# Shaping a helical minibinder against a cyclophilin-like domain

A binder for this site has to cover greasy and polar groups at once. The target, a cyclophilin-like domain-containing protein from the TACK group of archaea, presents strands where isoleucine, tyrosine and proline lie among hydroxyl groups, a histidine and charged side chains. Burying the nonpolar surface is favorable, but polar groups that lose their water need new partners.

All structures here are models, so every effect on binding is a prediction rather than a measurement.

Target sequence: MKTAKEGECIIEISTASQESFRIRLLRAVAPLTVSQIMRKLPLKSTVIIHEGKMYIPLDVDAKMDKTVKKAARGDVTYSTISKSMVIYMKDSEIQKPEIKLGQALDIDELSKMKSGTSIILRGECK

Starting binder: QDYEEFFEIIENVLKELLKNPEQASRIIRIFISIAEESGKKDVIGKFAYNLAKKYRKLKKKKQ

Folding the sequences together gives this model.
């Protein structure tokens, strides 16, 4: 597994079938939100997939970080409306602004995941 | 109608409710958010009613 670089946190998403996928969160982009997410790990969660968006529920206080209105395939954001980390599987306009966190490193493989899959998130920062 | 998509999500939510009620609550919040953004308020109402009915029945059996 690729180790985290300076200012970077890596989250590994694992399934029961022992597949794993990585996402990179950037502390410089969203320092408060990334910090709060990493403090909640390790975390058991469930993915919900709808219309090219993967939602991973987790509850953090994200009010202070900057938001975006557009996402590209592979972008990872936090939504305060759904209280979820959101991974974009296609380019999208964001209806309610979300906090950009980073990028999925294995987006093609992640995009094959089915809605309702149970996952474990583990991670570390450098 | 898009009920099949929502029913698949409902089955996954009910599976989680048996194992982890707090996680199931978070998943229901996502589901409600999706339904509201898509303009499917009728689906939200039917989903909430069916879910409440199913969980009342399950709680009575176990208590």
């Amino acid at each position: 597994m690729k180790t985290a670089k300076e200012g970077e946190c890596i989250i590994e998403i694992s399934t029961a079938s022992q597949e794993s996928f990585r996402i990179r969160l950037l502390r410089a982009v969203a320092p408060l939100t990334v910090s709060q997410i990493m403090r909640k790990l390790p975390l058991k969660s469930t993915v919900i997939i709808h219309e090219g968006k993967m939602y991973i529920p987790l509850d953090v206080d994200a009010k202070m970080d900057k938001t975006v209105k557009k996402a590209a395939r592979g972008d990872v954001t936090y939504s305060t409306i759904s209280k979820s980390m959101v991974i974009y599987m296609k380019d999208s306009e964001i209806q309610k602004p979300e906090i950009k966190l980073g990028q999925a490193l294995d987006i093609d493989e992640l995009s094959k995941m089915k809605s309702g899959t149970s996952i474990i998130l583990r991670g570390e920062c450098k | 109608q898009d009920y099949e998509e929502f029913f698949e999500i409902i089955e996954n939510v009910l599976k989680e409710l048996l194992k982890n009620p707090e996680q199931a609550s978070r998943i229901i919040r996502i589901f409600i958010s999706i339904a509201e953004e898509s303009g499917k308020k009728d689906v939200i109402g039917k989903f909430a009613y069916n879910l409440a009915k199913k969980y009342r029945k399950l709680k009575k059996k176990k208590q």

The 63-residue binder initially meets the target through its second helix. Binder Ile27, Ile30 and Ile34 lie across target Thr46, Ile48, His50, Tyr55, Pro57 and Ser84, with Gln23, Arg26 and Arg29 making flanking contacts. Each variant carries swaps in the binder and is compared with the template, the best design so far.

## I9V, N12D, Q23V and I27E

This variant is predicted to bind worse, and its placement on the target is uncertain. In the template, Ile9 and Asn12 only graze the target, Gln23 hydrogen-bonds to target Ser45, and Ile27 rests on target Thr46 and Ile48. A carboxylate beside Ile48 is a plausible liability, though the four swaps cannot be separated.

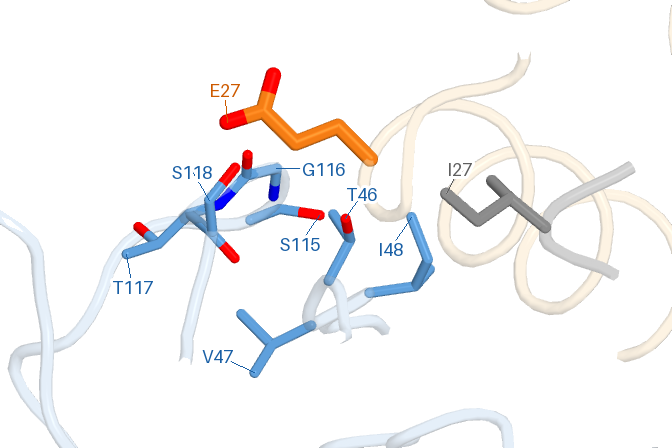
I27E, overlaid on the template's pose near target Thr46 and Ile48, with the old side chain gray, the new one orange and target residues blue. Throughout, dashed lines are the polar contacts of just the one model drawn; the text counts only contacts that most of the models share.

## R29H

The modelled interface deteriorates, leaving no dependable pose. Arg29 in helix 2 lies against target Ser82 and Lys83. Histidine would ease the repulsion from that lysine, but the longer arginine's packing may matter more.

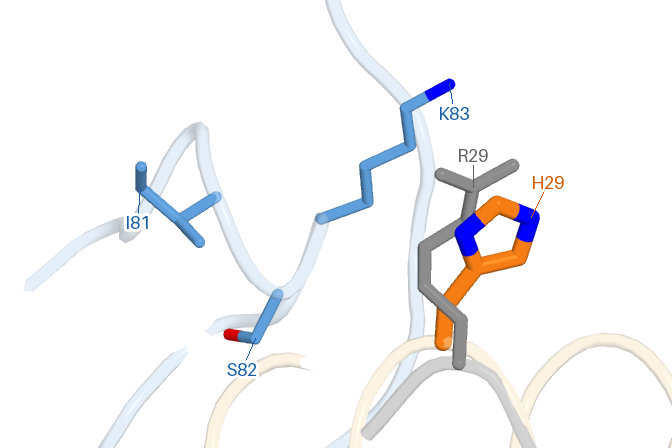
R29H beside target Ile81, Ser82 and Lys83.

## N12F and R26M

Predicted binding is essentially unchanged, so the template stays. Phe12 in helix 1 packs against target Ile48 and Gly116, where asparagine only brushed Gly116, and Met26 keeps arginine's contact with target Pro57. The extra contact brings this pair no net benefit.

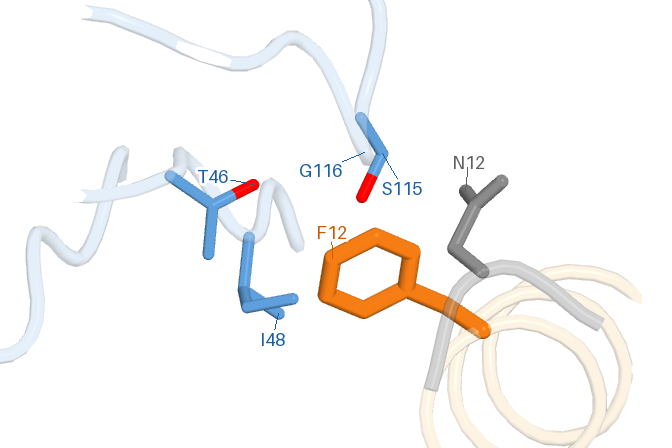
N12F near target Ile48, Ser115 and Gly116.

## E5P and Q23K

This pair comes out behind in the prediction, with no reliable placement. Binder Glu5 only skims target His50, but proline could disturb helix 1. Lys23 replaces the hydrogen-bond partner of target Ser45 and may bring positive charge near target Lys44. Either could be responsible.

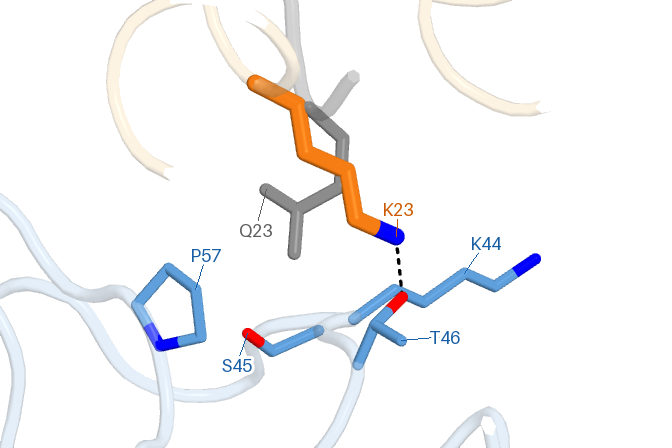
Q23K near target Lys44, Ser45 and Thr46.

## L17M

The modelled interface improves, and this variant becomes the template. Neither leucine nor methionine at this helix 1 position touches the target steadily. Elsewhere, binder Gln23 gains a hydrogen bond to target Thr46, and binder Ser33 settles against target Ser82. The effect is presumably indirect, perhaps through how the helices sit together.

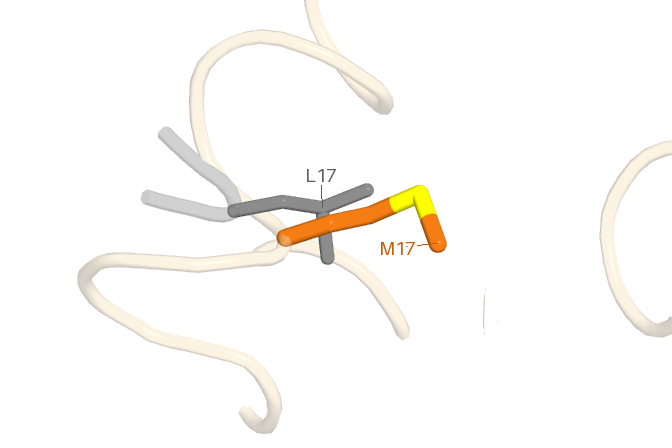
L17M, with no target residue close enough to show.

## F6Y

Adding this hydroxyl is predicted to weaken binding, and the pose becomes doubtful. Phe6 in helix 1 has no steady target contact in this template, so contacts do not explain the loss. Its surroundings may favor a wholly nonpolar ring.

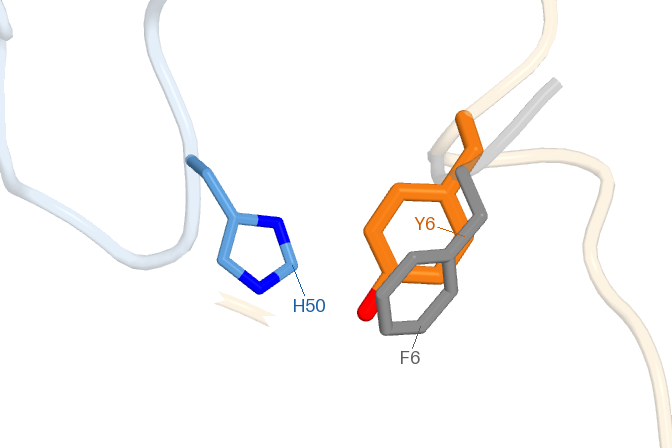
F6Y near target His50.

## I10V

The variant is predicted to bind worse and cannot be placed with confidence. Ile10 in helix 1 also lacks steady contact with the target. Removing a methyl group may loosen the binder's own packing.

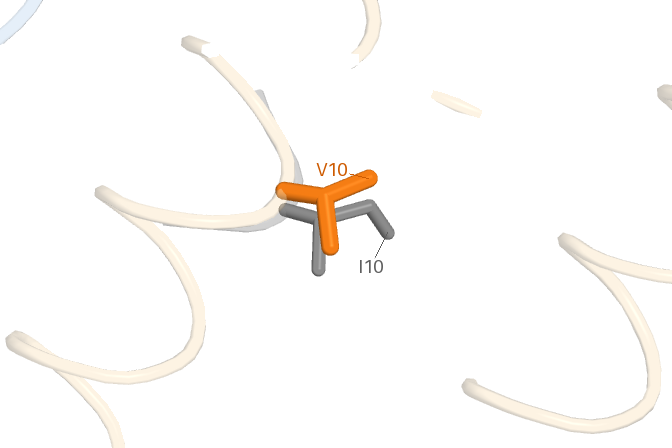
I10V, with no target residue within drawing range.

## R29H on the Met17 template

Histidine again comes out behind in the prediction, without a trustworthy pose. Arg29 still packs against target Ser82 and Lys83 in this template, and the repeat supports the idea that its reach is useful.

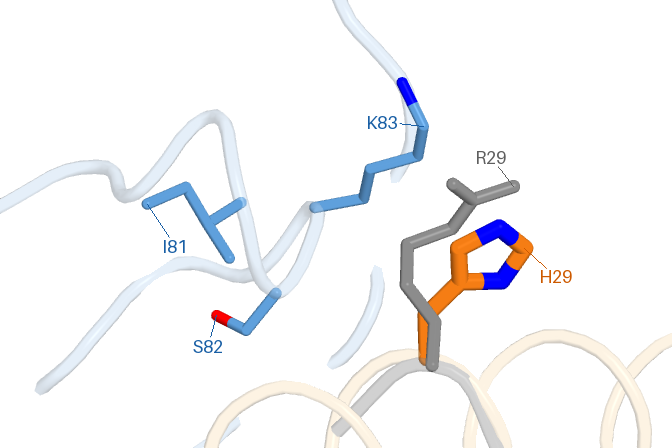
R29H on the Met17 template, beside target Ser82 and Lys83.

## N12I and I30V

Together these swaps are predicted to strengthen binding greatly, and both enter the template. Asn12 by now rests on target Ile48; isoleucine keeps that contact and extends it to target Ser115 and Gly116. Val30 retains target Ile48, Tyr55 and Pro57 while giving up Ser84.

A branched hydrocarbon suits the surface of Ile48, and a smaller residue at position 30 may let helix 2 seat better. Phe12 brought no gain in its earlier pairing, so simply adding grease seems insufficient. Neither swap can be credited alone.

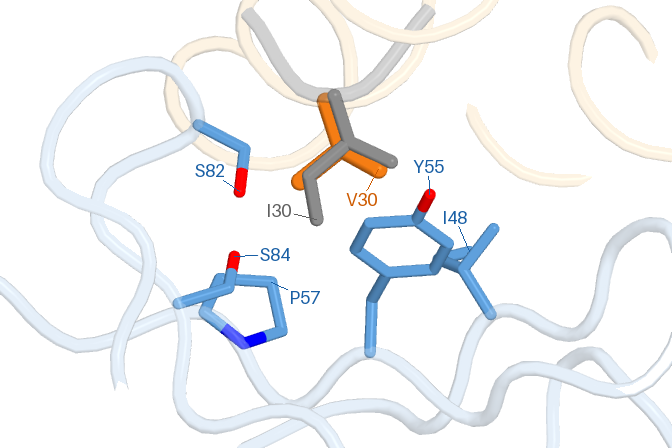
I30V among target Ile48, Tyr55, Pro57 and Ser84.

## I27A and V30L

The modelled interface deteriorates sharply, and no convincing pose remains. In the template, both positions press on target Ile48, with Ile27 also covering Thr46 and Val30 covering Tyr55 and Pro57. Alanine probably leaves a gap, while leucine may fit poorly where valine sat.

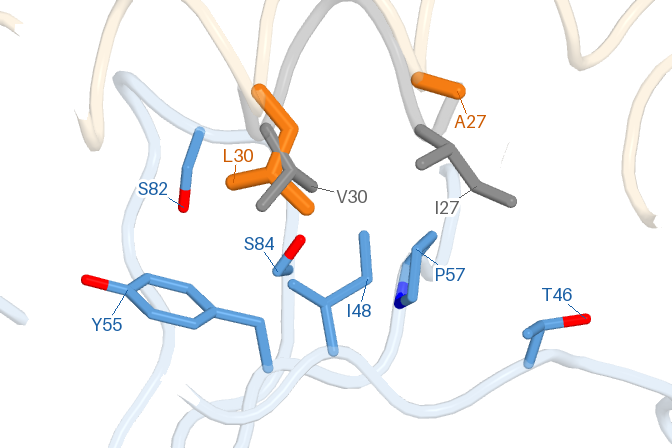
I27A and V30L facing target Thr46, Ile48, Tyr55 and Pro57.

## I9A, E16R, E37N and S38D

This variant is predicted to bind much worse. Ala9 loses isoleucine's contact with target Ile48, and Asn37 forfeits glutamate's salt bridge to target Lys53. Asp38 hydrogen-bonds to target His50 but sits near the like-charged target Glu51. Binder Glu5 and Phe6 also lose their hold on His50.

Arg16 adds hydrogen bonds to target Thr46, Ser118 and the Gly116 backbone, and binder Phe31 reaches target Ile48. These gains apparently cannot repay the losses.

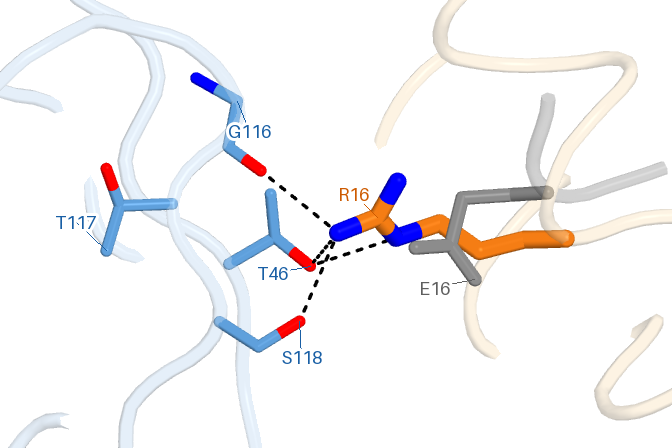
E16R near target Thr46, Gly116 and Ser118.

## E22G, R26K, I34N and G45A

The set falls far behind in the prediction, and its pose is unreliable. Binder Glu22 and Gly45 have no steady target contacts, though glycine at 22 could destabilize helix 2. Arg26 touches target Pro57 and forms a salt bridge with Asp59, a role lysine might share. Ile34 covers target His50 and Tyr55, making the small, polar asparagine a likely but unproven culprit.

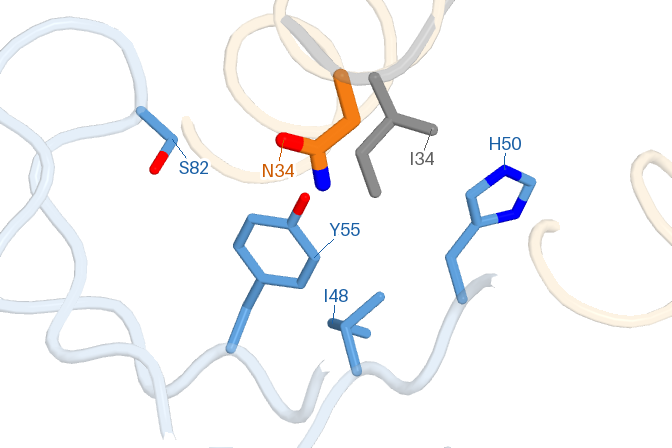
I34N, overlaid on the template's pose near target His50 and Tyr55.

## E4S, Q23M, S33V and I34L

Predicted binding strengthens, and all four swaps are carried forward. Met23 trades glutamine's hydrogen bonds for packing on target Ser45, Thr46 and Pro57. Val33 adds target Ile81 to serine's contact with Ser82, Leu34 still covers target His50 and Tyr55, and position 4 remains without steady contact.

Binder Ser38 gains a hydrogen bond to target His50, while Val30 leaves target Pro57 and Glu37 loses its salt bridge to target Lys53. Broader nonpolar coverage plausibly explains the net gain.

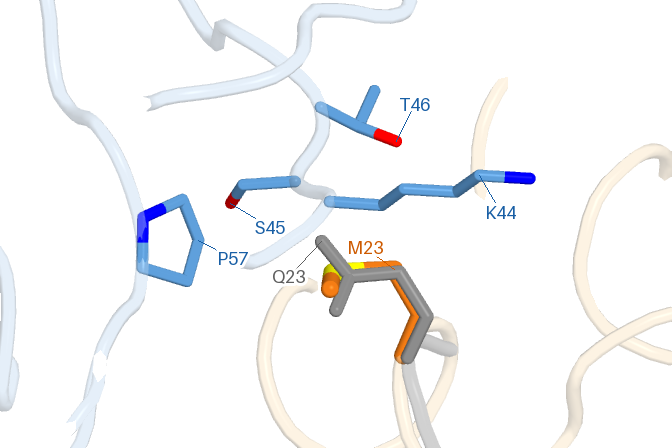
Q23M near target Ser45, Thr46 and Pro57.

## N20D and R26K

The prediction shows no appreciable change, and the template is kept. Loop position 20 makes no steady target contact before or after. Lys26 touches target Asp59 as well as Pro57. Together with the earlier Met26 variant, this suggests that position 26 accepts several long, flexible side chains.

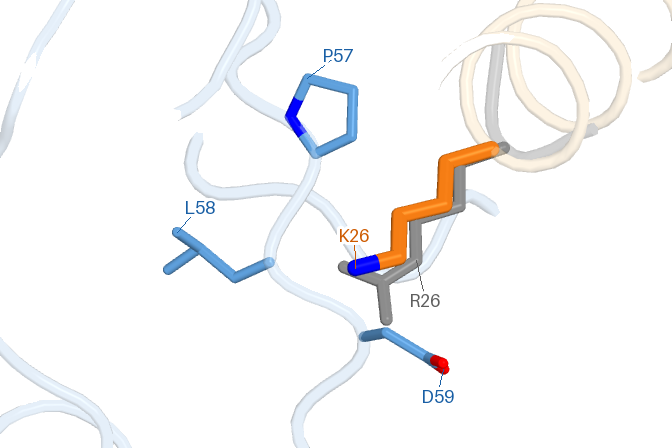
R26K beside target Pro57 and Asp59.

## F6Y, L18E, V33A and N50E

This variant is predicted to bind worse. Tyr6 rests on target His50, as phenylalanine does in this template, and Ala33 still touches target Ile81 and Ser82, with less surface to offer. Binder positions 18 and 50 stay out of steady contact. The hydrogen bond from binder Ser38 to target His50 disappears, but no single swap can be blamed.

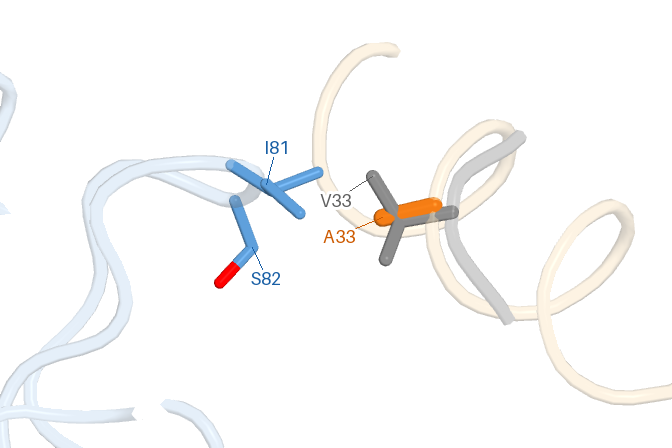
V33A beside target Ile81 and Ser82.

## I9T, R26Y, I27A and L34Q

The modelled interface deteriorates substantially. Thr9 still meets target Ile48, but Ala27 barely reaches it and loses target Thr46. Tyr26 spreads from target Pro57 to Asp59 and Lys83, and Gln34 adds hydrogen bonds to its target neighbors His50 and Tyr55. Binder Glu37 regains its salt bridge to target Lys53, while Glu5 loses a hydrogen bond to target His50. The new polar contacts seem a poor exchange for hydrocarbon around Ile48 and Tyr55.

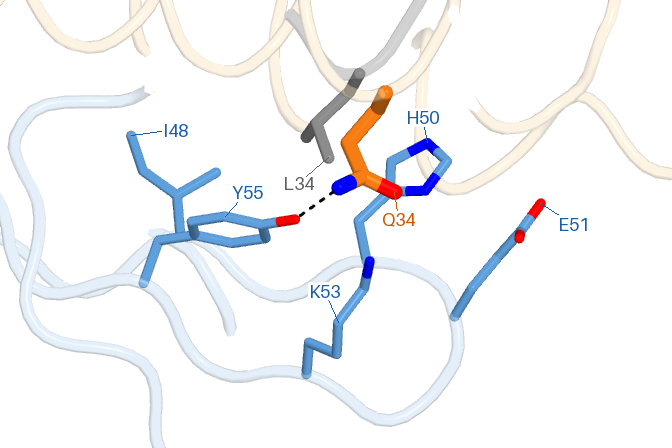
L34Q near target His50 and Tyr55.

## F6Y and I44A

These swaps are predicted to weaken binding greatly. Tyr6 keeps its contact with target His50, and binder position 44, in helix 3, has no steady target contact either way. Yet binder Arg29 leaves target Ser82, and Ser38 again loses its bond to target His50. Alanine may hollow out the helical bundle, adding to the cost seen earlier with F6Y alone.

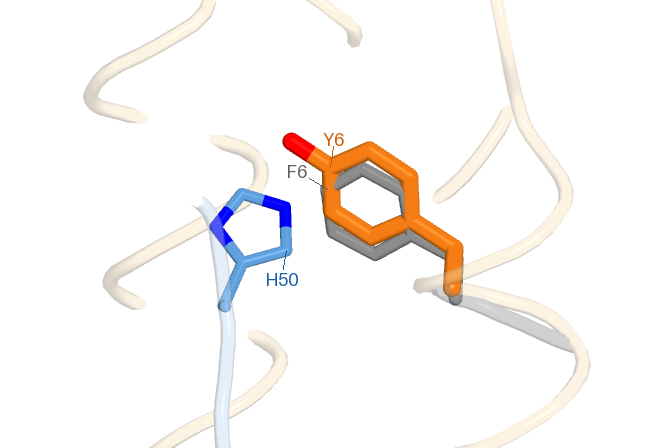
F6Y, in the variant with I44A, beside target His50.

## The resulting design

The best design carries E4S, N12I, L17M, Q23M, I30V, S33V and I34L. It is predicted to bind far better than the starting binder, with a confidently modelled interface.

Final binder: QDYSEFFEIIEIVLKEMLKNPEMASRIIRVFIVLAEESGKKDVIGKFAYNLAKKYRKLKKKKQ

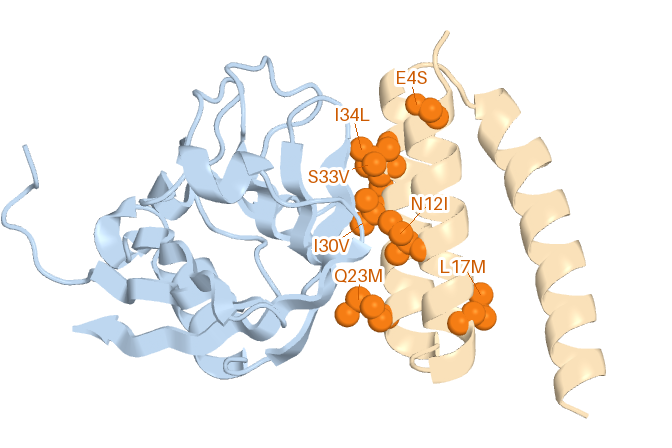
The final complex, with the target pale blue, the binder pale orange and side chains that differ from the start as orange spheres.

## What this target wants from a binder

The predictions favor a fitted nonpolar surface around target Ile48, supplied by binder Ile9, Ile12, Ile27 and Val30. Leu34 continues it over target Tyr55 and His50, Met23 over Ser45, Thr46 and Pro57, and Val33 over Ile81 and Ser82. Many of these preferences rest on combined swaps.

At the rim, target His50 takes packing from binder Phe6 and hydrogen bonds from Glu5 and Ser38, while binder Glu37 meets target Gln95. Binder position 29 favors arginine over histidine despite the nearby target Lys83, and position 26 appears more permissive.

The predictions argue against tyrosine at binder position 6 and against trimming Ile10. More tentatively, they disfavor shrinking Ile9, Ile27 or Ile44, leucine at 30, and polar residues at 27 or 34. Extra hydrogen bonds do not rescue variants that give up central packing, and residues away from the target can matter as well.